Target, a RidA family protein from the Burkholderia cepacia complex: MGYARGKRVGNHVFIAGCVASDGSAEVIGSNAYDQTRFIIDKIERYLNELGAELDDVVSTTTHLTGFDHFDGYCRAFSERFGEIRPVNTTVAVASLVDPGHFVEITAIAIVDD

Starting antibody Fv, heavy and light variable domains: VH: EVKLEESGGGLVQPGGSMKLSCAASGFKNGRAPFDWVRQSPEKGLEWVAEIFYFDFYIAIHYAESVKGRFTVSRDDSKSSVYLQMNSLRAEDTGIYYCSGNFEKYWGQGTLVTVSA VL: QVVLTQSPGIMSASPGEKVTITCSASSSALFMYWFQQKPGTSPKLWIYSGITLASGVPARFRGSGSGTSYSLTISRMEAEDAATYYCQQQEEESTTFGGGTKLEIK

Co-folded model of the target and the binder:
Amino acid sequence: MGYARGKRVGNHVFIAGCVASDGSAEVIGSNAYDQTRFIIDKIERYLNELGAELDDVVSTTTHLTGFDHFDGYCRAFSERFGEIRPVNTTVAVASLVDPGHFVEITAIAIVDD
Amino acid sequence: EVKLEESGGGLVQPGGSMKLSCAASGFKNGRAPFDWVRQSPEKGLEWVAEIFYFDFYIAIHYAESVKGRFTVSRDDSKSSVYLQMNSLRAEDTGIYYCSGNFEKYWGQGTLVTVSA
Amino acid sequence: QVVLTQSPGIMSASPGEKVTITCSASSSALFMYWFQQKPGTSPKLWIYSGITLASGVPARFRGSGSGTSYSLTISRMEAEDAATYYCQQQEEESTTFGGGTKLEIK
Repeated sequence: MGYARGKRVGNHVFIAGCVASDGSAEVIGSNAYDQTRFIIDKIERYLNELGAELDDVVSTTTHLTGFDHFDGYCRAFSERFGEIRPVNTTVAVASLVDPGHFVEITAIAIVDD
Repeated sequence: EVKLEESGGGLVQPGGSMKLSCAASGFKNGRAPFDWVRQSPEKGLEWVAEIFYFDFYIAIHYAESVKGRFTVSRDDSKSSVYLQMNSLRAEDTGIYYCSGNFEKYWGQGTLVTVSA
Repeated sequence: QVVLTQSPGIMSASPGEKVTITCSASSSALFMYWFQQKPGTSPKLWIYSGITLASGVPARFRGSGSGTSYSLTISRMEAEDAATYYCQQQEEESTTFGGGTKLEIK
């Protein structure tokens, strides 16, 4: 609980980078597809708590721990964002905090009135 | 609204080839994901192949039962998806559905019968 | 490759009865999808992400479960609910369907 998971400033909603964790020490999902599905559901919950919906997401940034995770990540991302089509940056990074996490996603949403 | 219409099914001999087409309309996204799913009395619903974009990447995946024999493709200028089926076997017999957005939308299906 | 086993294969229910259809996965799954199919028609997405009803699906339907065991429940059977129901699991590079459960009205 050391930092804000989401913050709303006016109609702009910022979601901190999410990994497949439910607050326990355990990594949720054994592959990038399962981890990405969990992460997007987690982002959606934080958005809903701040009065936004997944459809309001305009930008995402994804960190993978290697491109061998790319296909699983892309499939899960496309299932949830394929119609929404946020702008996206996807890069490979040397590591995430826990070596069992393959994917981290940060999101920005804009809510119109 | 969203419509998917399959065509090209019919009777074919084992070892033969056939090409299915799917006309897609009404999608918000001109680069929507598509897949082929088939249905038979013996196996029920069986996913066959998918094709989708992620940025500049094109992902194409096949069920193990059809790898090397089937090829999925798309022509976005014609809003069409295709399934080229080669080396057909009796177990490939079934109704072939075109679906969009990961099985959210379905066509009516086209019957493929592989029989001597 | 995951195998999905649906139970029962066929069942009947009277109007107003509670109906439960189960789907067992050969390995743990985080999410389960459900499809409804009536004779002579294509399948329809019915429940996605294990809990969310697709547009137009009556509120009497409910998805539940976790791990290797998932269920579709109808709180009160109606004649229009007679159909075949399929579970589905999405994976990294593939999709798997269950064998189906045919639900008939008595």

The site is mostly helical and rich in charge. One stretch of the target presents Tyr33, Asp34, Arg37, Asp41 and Glu44, and another runs from Phe70 through Arg75 and Glu79 to Glu83, with loop residues such as Ile28 and Arg85 nearby. Residues are numbered sequentially along each chain, not by an antibody convention. All structures and effects on binding described here are computed, not measured in a laboratory. Each trial is compared with the baseline, the best design up to that point.

Trial 1 makes light p.Thr95Asp in CDR-L3, where the threonine hydrogen-bonds to target Arg75. The variant is far less likely to bind, by the model, and the starting design remains the baseline. No reliable pose emerges. Aspartate might seem a natural partner for arginine, but heavy Glu50 already pairs with Arg75 and this loop carries three glutamates, so another negative charge may be too much.

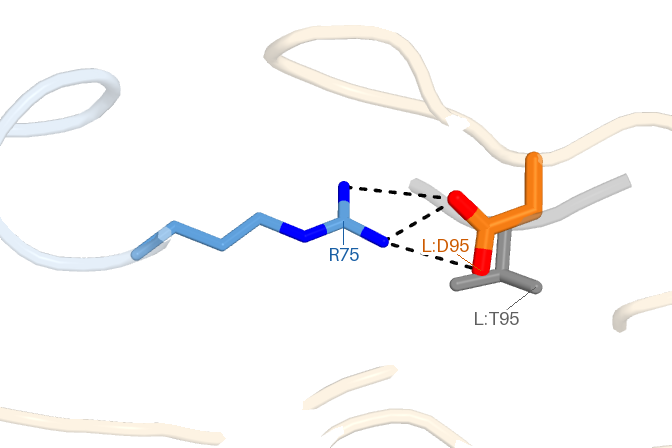
Light p.Thr95Asp beside target Arg75, with the old side chain in gray, the new one in orange and the target in blue. Throughout, dashed lines are the polar contacts of just the one model drawn; the text counts only contacts that most of the models share.

Trial 2 makes heavy p.Tyr57Val in CDR-H2. The tyrosine rests against target Phe70 and hydrogen-bonds to target Asp71. This design ranks far worse and is set aside. The model cannot place it with confidence, plausibly because valine has neither the reach of the ring nor a hydroxyl to offer.

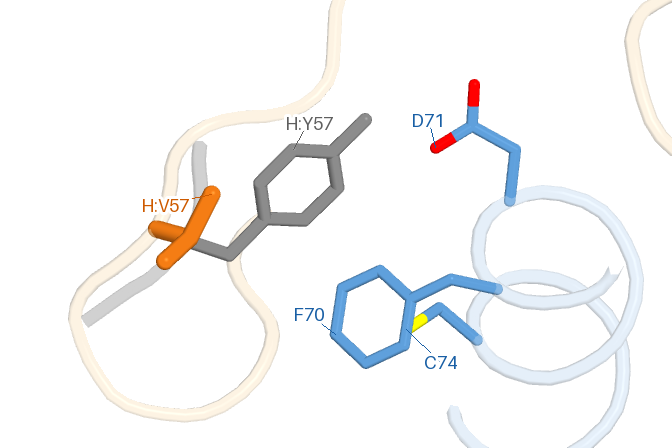
Heavy p.Tyr57Val, overlaid on the earlier pose, with target Phe70, Asp71 and Cys74.

Trial 3 makes light p.Leu30Lys, replacing a CDR-L1 leucine that lies against target Ile28 and Asp34. The result is a much poorer predicted binder, and the baseline stands. Its placement is uncertain. Although lysine could in principle pair with Asp34, the loss of a branched, nonpolar surface may matter more.

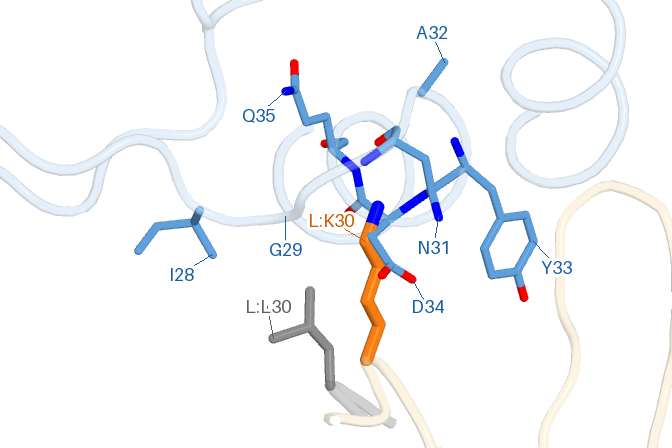
Light p.Leu30Lys, overlaid on the earlier pose, with target residues including Ile28 and Asp34.

Trial 4 combines heavy p.Phe102Tyr + light p.Phe31Leu. Heavy Phe102, in CDR-H3, contacts target Ser78 and Glu79, while light Phe31, in CDR-L1, lies on target Arg37. Together they rank far worse, and neither is kept. There is no dependable pose to inspect, and this trial alone cannot apportion the loss.

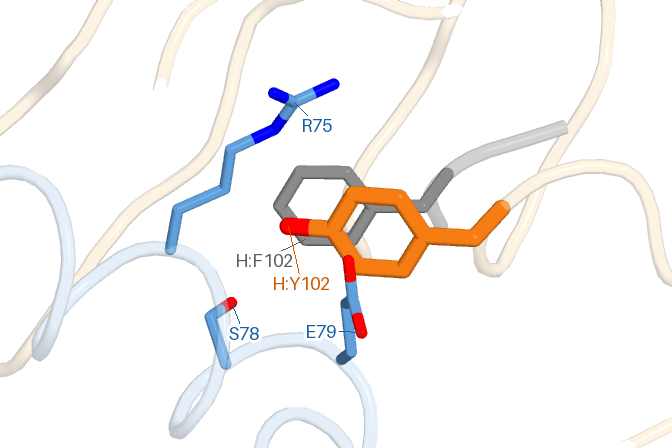
Heavy p.Phe102Tyr with target Arg75, Ser78 and Glu79.

Trial 5 makes light p.Phe31Leu alone, changing only the ring that meets target Arg37. By the model, binding is again far less likely, so the baseline is unchanged. The pose is unresolved here too. Leucine preserves hydrophobicity, which suggests that the arginine needs a flat aromatic face to lie against. This substitution suffices to explain trial 4, leaving the effect of heavy Tyr102 unknown.

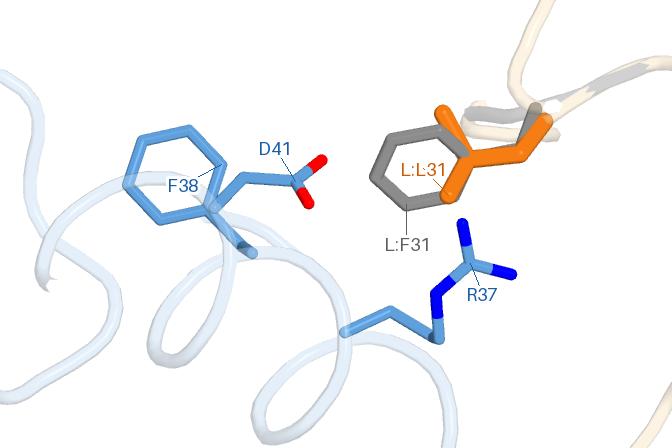
Light p.Phe31Leu, overlaid on the earlier pose, with target Arg37, Phe38 and Asp41.

Trial 6 makes light p.Leu30Arg, at the leucine touching target Ile28 and Asp34. It ranks far below the baseline and is dropped. No trustworthy pose is found. Both long, positive side chains fare badly here, perhaps because they disrupt nonpolar packing and bring a like charge near target Arg37.

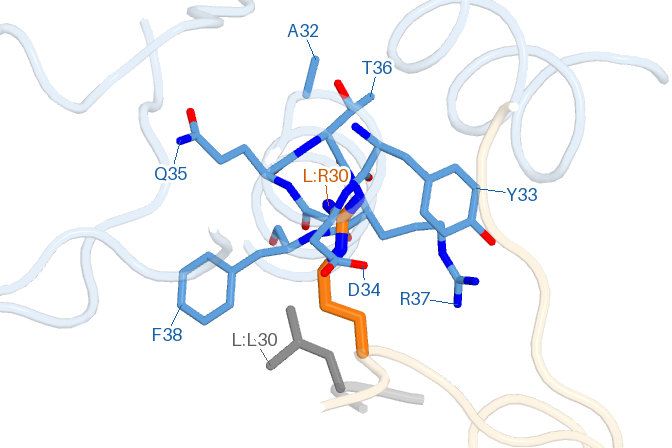
Light p.Leu30Arg, overlaid on the earlier pose, with target Ala32 through Phe38.

Trial 7 makes light p.Gln90Arg in CDR-L3. The glutamine contacts target Tyr33 and hydrogen-bonds to target Arg75. The variant is a far better predicted binder and becomes the baseline. The arginine retains the Tyr33 contact, makes a backbone hydrogen bond with target Arg37, and packs against target Glu79 in a salt bridge. Its length and charge probably let it satisfy an acid that glutamine does not engage.

Other contacts shift as well. Heavy Tyr57 now packs against target Asp71, heavy Phe102 reaches target Arg75, and heavy Tyr105 hydrogen-bonds to target Glu83. Light Leu30 loses target Ile28, and light Ser49 loses its bond to target Arg37.

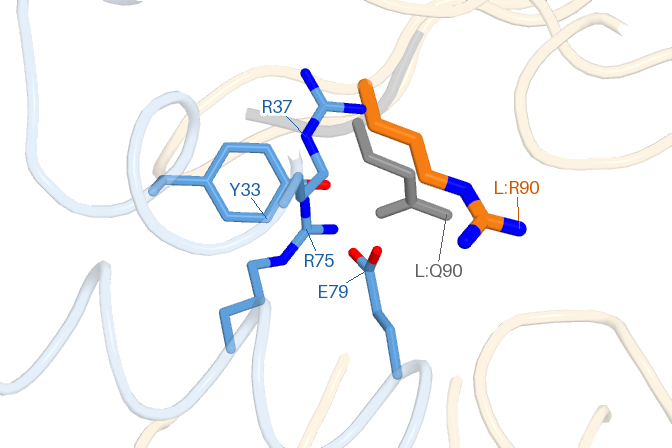
Light p.Gln90Arg with target Tyr33, Arg37, Arg75 and Glu79.

Trial 8 makes light p.Thr52Lys in CDR-L2, where the threonine has no consistent contact with the target. The design ranks better and is carried forward. The lysine forms salt bridges with target Asp41 and Glu44, and light Leu30 gains contact with target Arg37. Attraction to two acids apparently outweighs repulsion from nearby target Arg80.

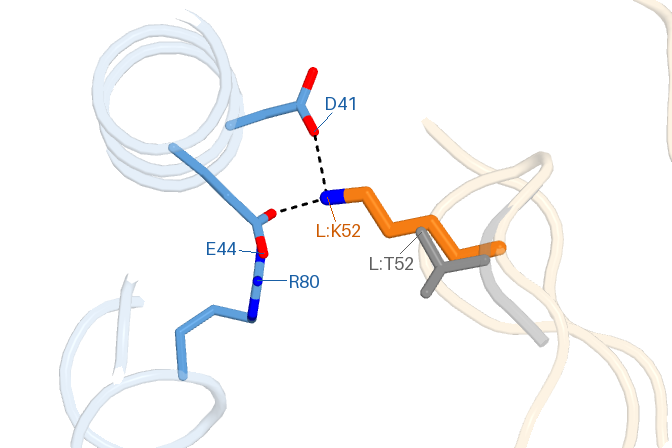
Light p.Thr52Lys with target Asp41, Glu44 and Arg80.

Trial 9 makes heavy p.Gly30Pro at a CDR-H1 position with no lasting hold on the target. Predicted binding is essentially unchanged, and glycine stays. The proline only grazes target Arg85, so the loop seems to accept a stiffer residue without gaining a useful contact.

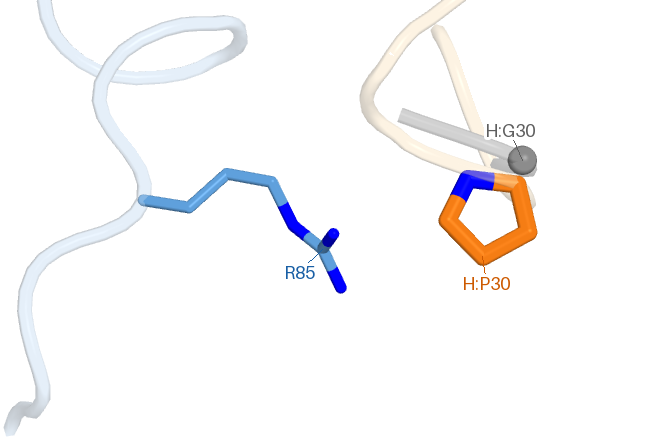
Heavy p.Gly30Pro near target Arg85.

Trial 10 makes heavy p.Lys104Arg in CDR-H3. In the baseline, this lysine forms a salt bridge with target Glu83. The variant is a poorer predicted binder and is not adopted. Arginine makes the same salt bridge, so the contacts do not account for the difference.

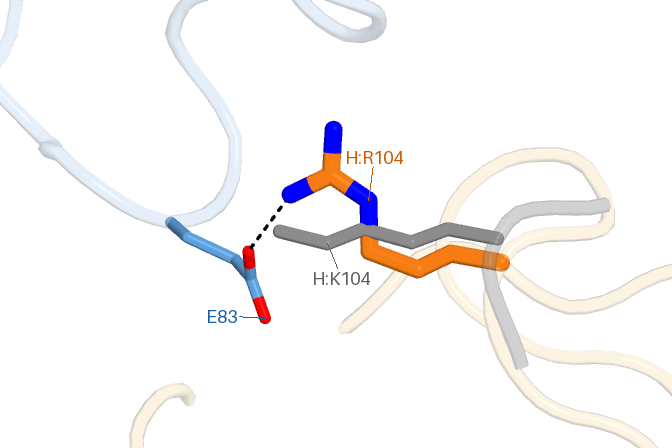
Heavy p.Lys104Arg with target Glu83.

Trial 11 makes light p.Arg90Gln, reverting the residue that meets target Tyr33, Arg37 and Glu79. The reversion ranks far worse, and arginine is retained. Glutamine keeps the backbone bond with Arg37 and bonds to target Arg75 again, but loses Tyr33 and the salt bridge. Light Glu92 also trades packing on target Asn31 for a bond to the backbone of target Gly72. The comparison supports the Glu79 pairing as a main reason for arginine's advantage.

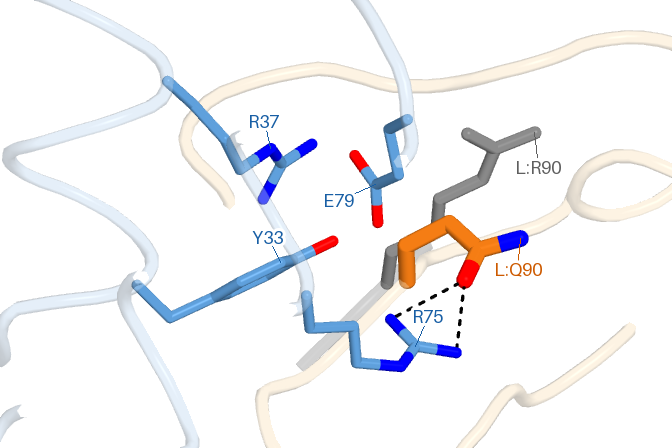
Light p.Arg90Gln with target Tyr33, Arg37, Arg75 and Glu79.

Trial 12 combines heavy p.Asn101Phe + light p.Glu92Pro. The CDR-H3 asparagine touches and hydrogen-bonds to target Glu83, and the CDR-L3 glutamate contacts target Asn31, Tyr33 and Gly72. The model finds this variant more likely to bind, and both substitutions enter the baseline. Heavy Phe101 gives up the hydrogen bond but covers target Gly82 and Glu83. Light Pro92 keeps Asn31 and Tyr33, and light Arg90 gains packing on target Glu79. A broader packing surface could help, as could a stiffer, less acidic loop, but neither substitution is tested alone.

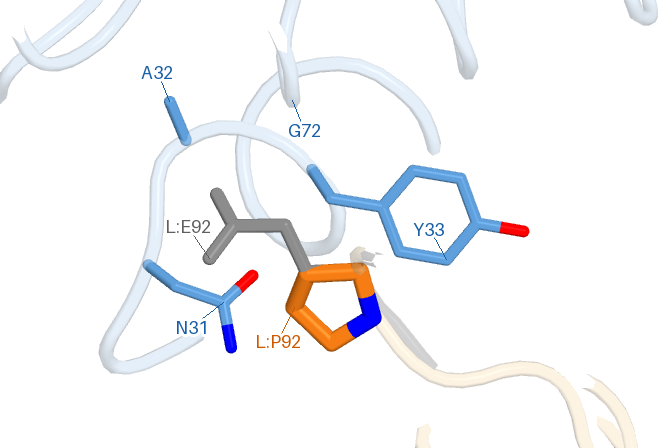
Light p.Glu92Pro with target Asn31, Ala32, Tyr33 and Gly72.

Trial 13 makes light p.Phe31Tyr, where the ring now lies against target Arg37 and Asp41. It ranks about level with the baseline, which keeps phenylalanine. Tyrosine preserves both contacts and adds a hydrogen bond to Asp41. Taken with the leucine result, this suggests that the aromatic ring matters and the hydroxyl adds little.

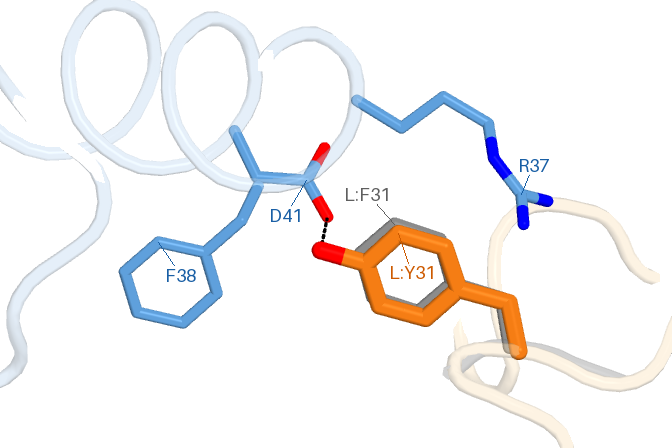
Light p.Phe31Tyr with target Arg37, Phe38 and Asp41.

Trial 14 makes light p.Glu91Ser in CDR-L3, at a residue with a backbone hydrogen bond to target Arg75. The variant is about as likely to bind, by the model, and is not kept. The bond survives, light Ser94 adds a similar one, and light Leu30 loses contact with target Arg37. An interaction made through the backbone probably depends little on the side chain.

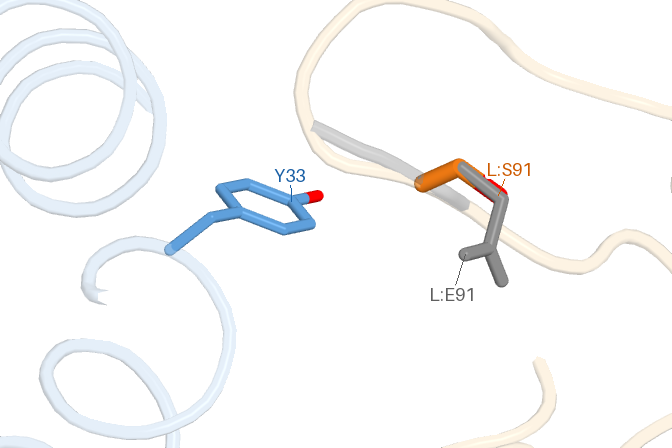
Light p.Glu91Ser with target Tyr33.

Trial 15 makes heavy p.Phe102His, replacing a ring that touches target Arg75, Ser78 and Glu79. The ranking scarcely moves, and the baseline holds. Histidine loses Arg75 but keeps the other two and hydrogen-bonds to Ser78. Heavy Phe52 also gains contact with Ser78, and light Ser94 makes a backbone bond to Arg75. These gains and losses appear to cancel.

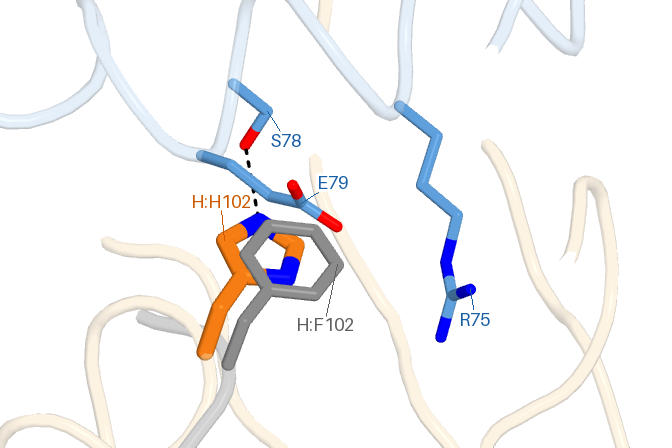
Heavy p.Phe102His with target Arg75, Ser78 and Glu79.

The best design overall is that of trial 12, carrying heavy p.Asn101Phe + light p.Gln90Arg + light p.Thr52Lys + light p.Glu92Pro. It is a far better predicted binder than the starting design, and its interface is modelled with confidence.

Final sequence: VH: EVKLEESGGGLVQPGGSMKLSCAASGFKNGRAPFDWVRQSPEKGLEWVAEIFYFDFYIAIHYAESVKGRFTVSRDDSKSSVYLQMNSLRAEDTGIYYCSGFFEKYWGQGTLVTVSA VL: QVVLTQSPGIMSASPGEKVTITCSASSSALFMYWFQQKPGTSPKLWIYSGIKLASGVPARFRGSGSGTSYSLTISRMEAEDAATYYCQQREPESTTFGGGTKLEIK

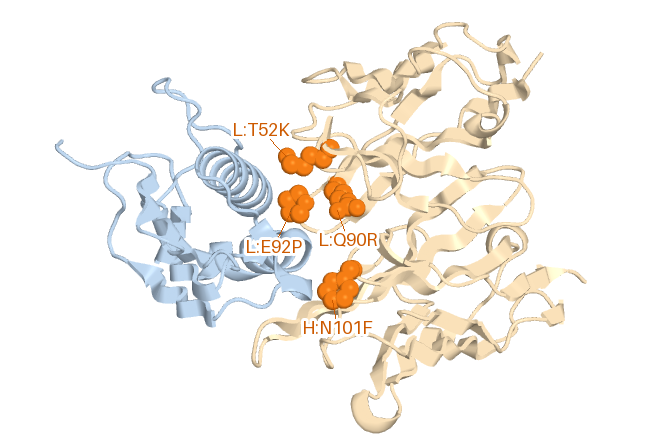
The final complex, with the target in pale blue, the binder in pale orange and the side chains that differ from the start as orange spheres.

Against this target, the predictions favor positive side chains placed at particular acids: arginine at light 90 for target Glu79, lysine at light 52 for target Asp41 and Glu44, and lysine rather than arginine at heavy 104 for target Glu83. They also favor aromatic rings, with phenylalanine or tyrosine at light 31 against target Arg37, tyrosine at heavy 57 beside target Phe70 and Asp71, and phenylalanine or histidine at heavy 102. Heavy Phe101 and light Pro92 are favored as a pair. Heavy Phe52 and Phe54 cover the helix around target Cys74, and heavy Glu50 pairs with target Arg75, though none of the three is varied.

The predictions argue against shrinking the rings at light 31 or heavy 57 to aliphatic side chains, replacing light Leu30 with a positive residue, or turning light Thr95 into aspartate. An opposite charge nearby on the target is not enough to justify a substitution, especially one that gives up existing packing or a hydrogen bond.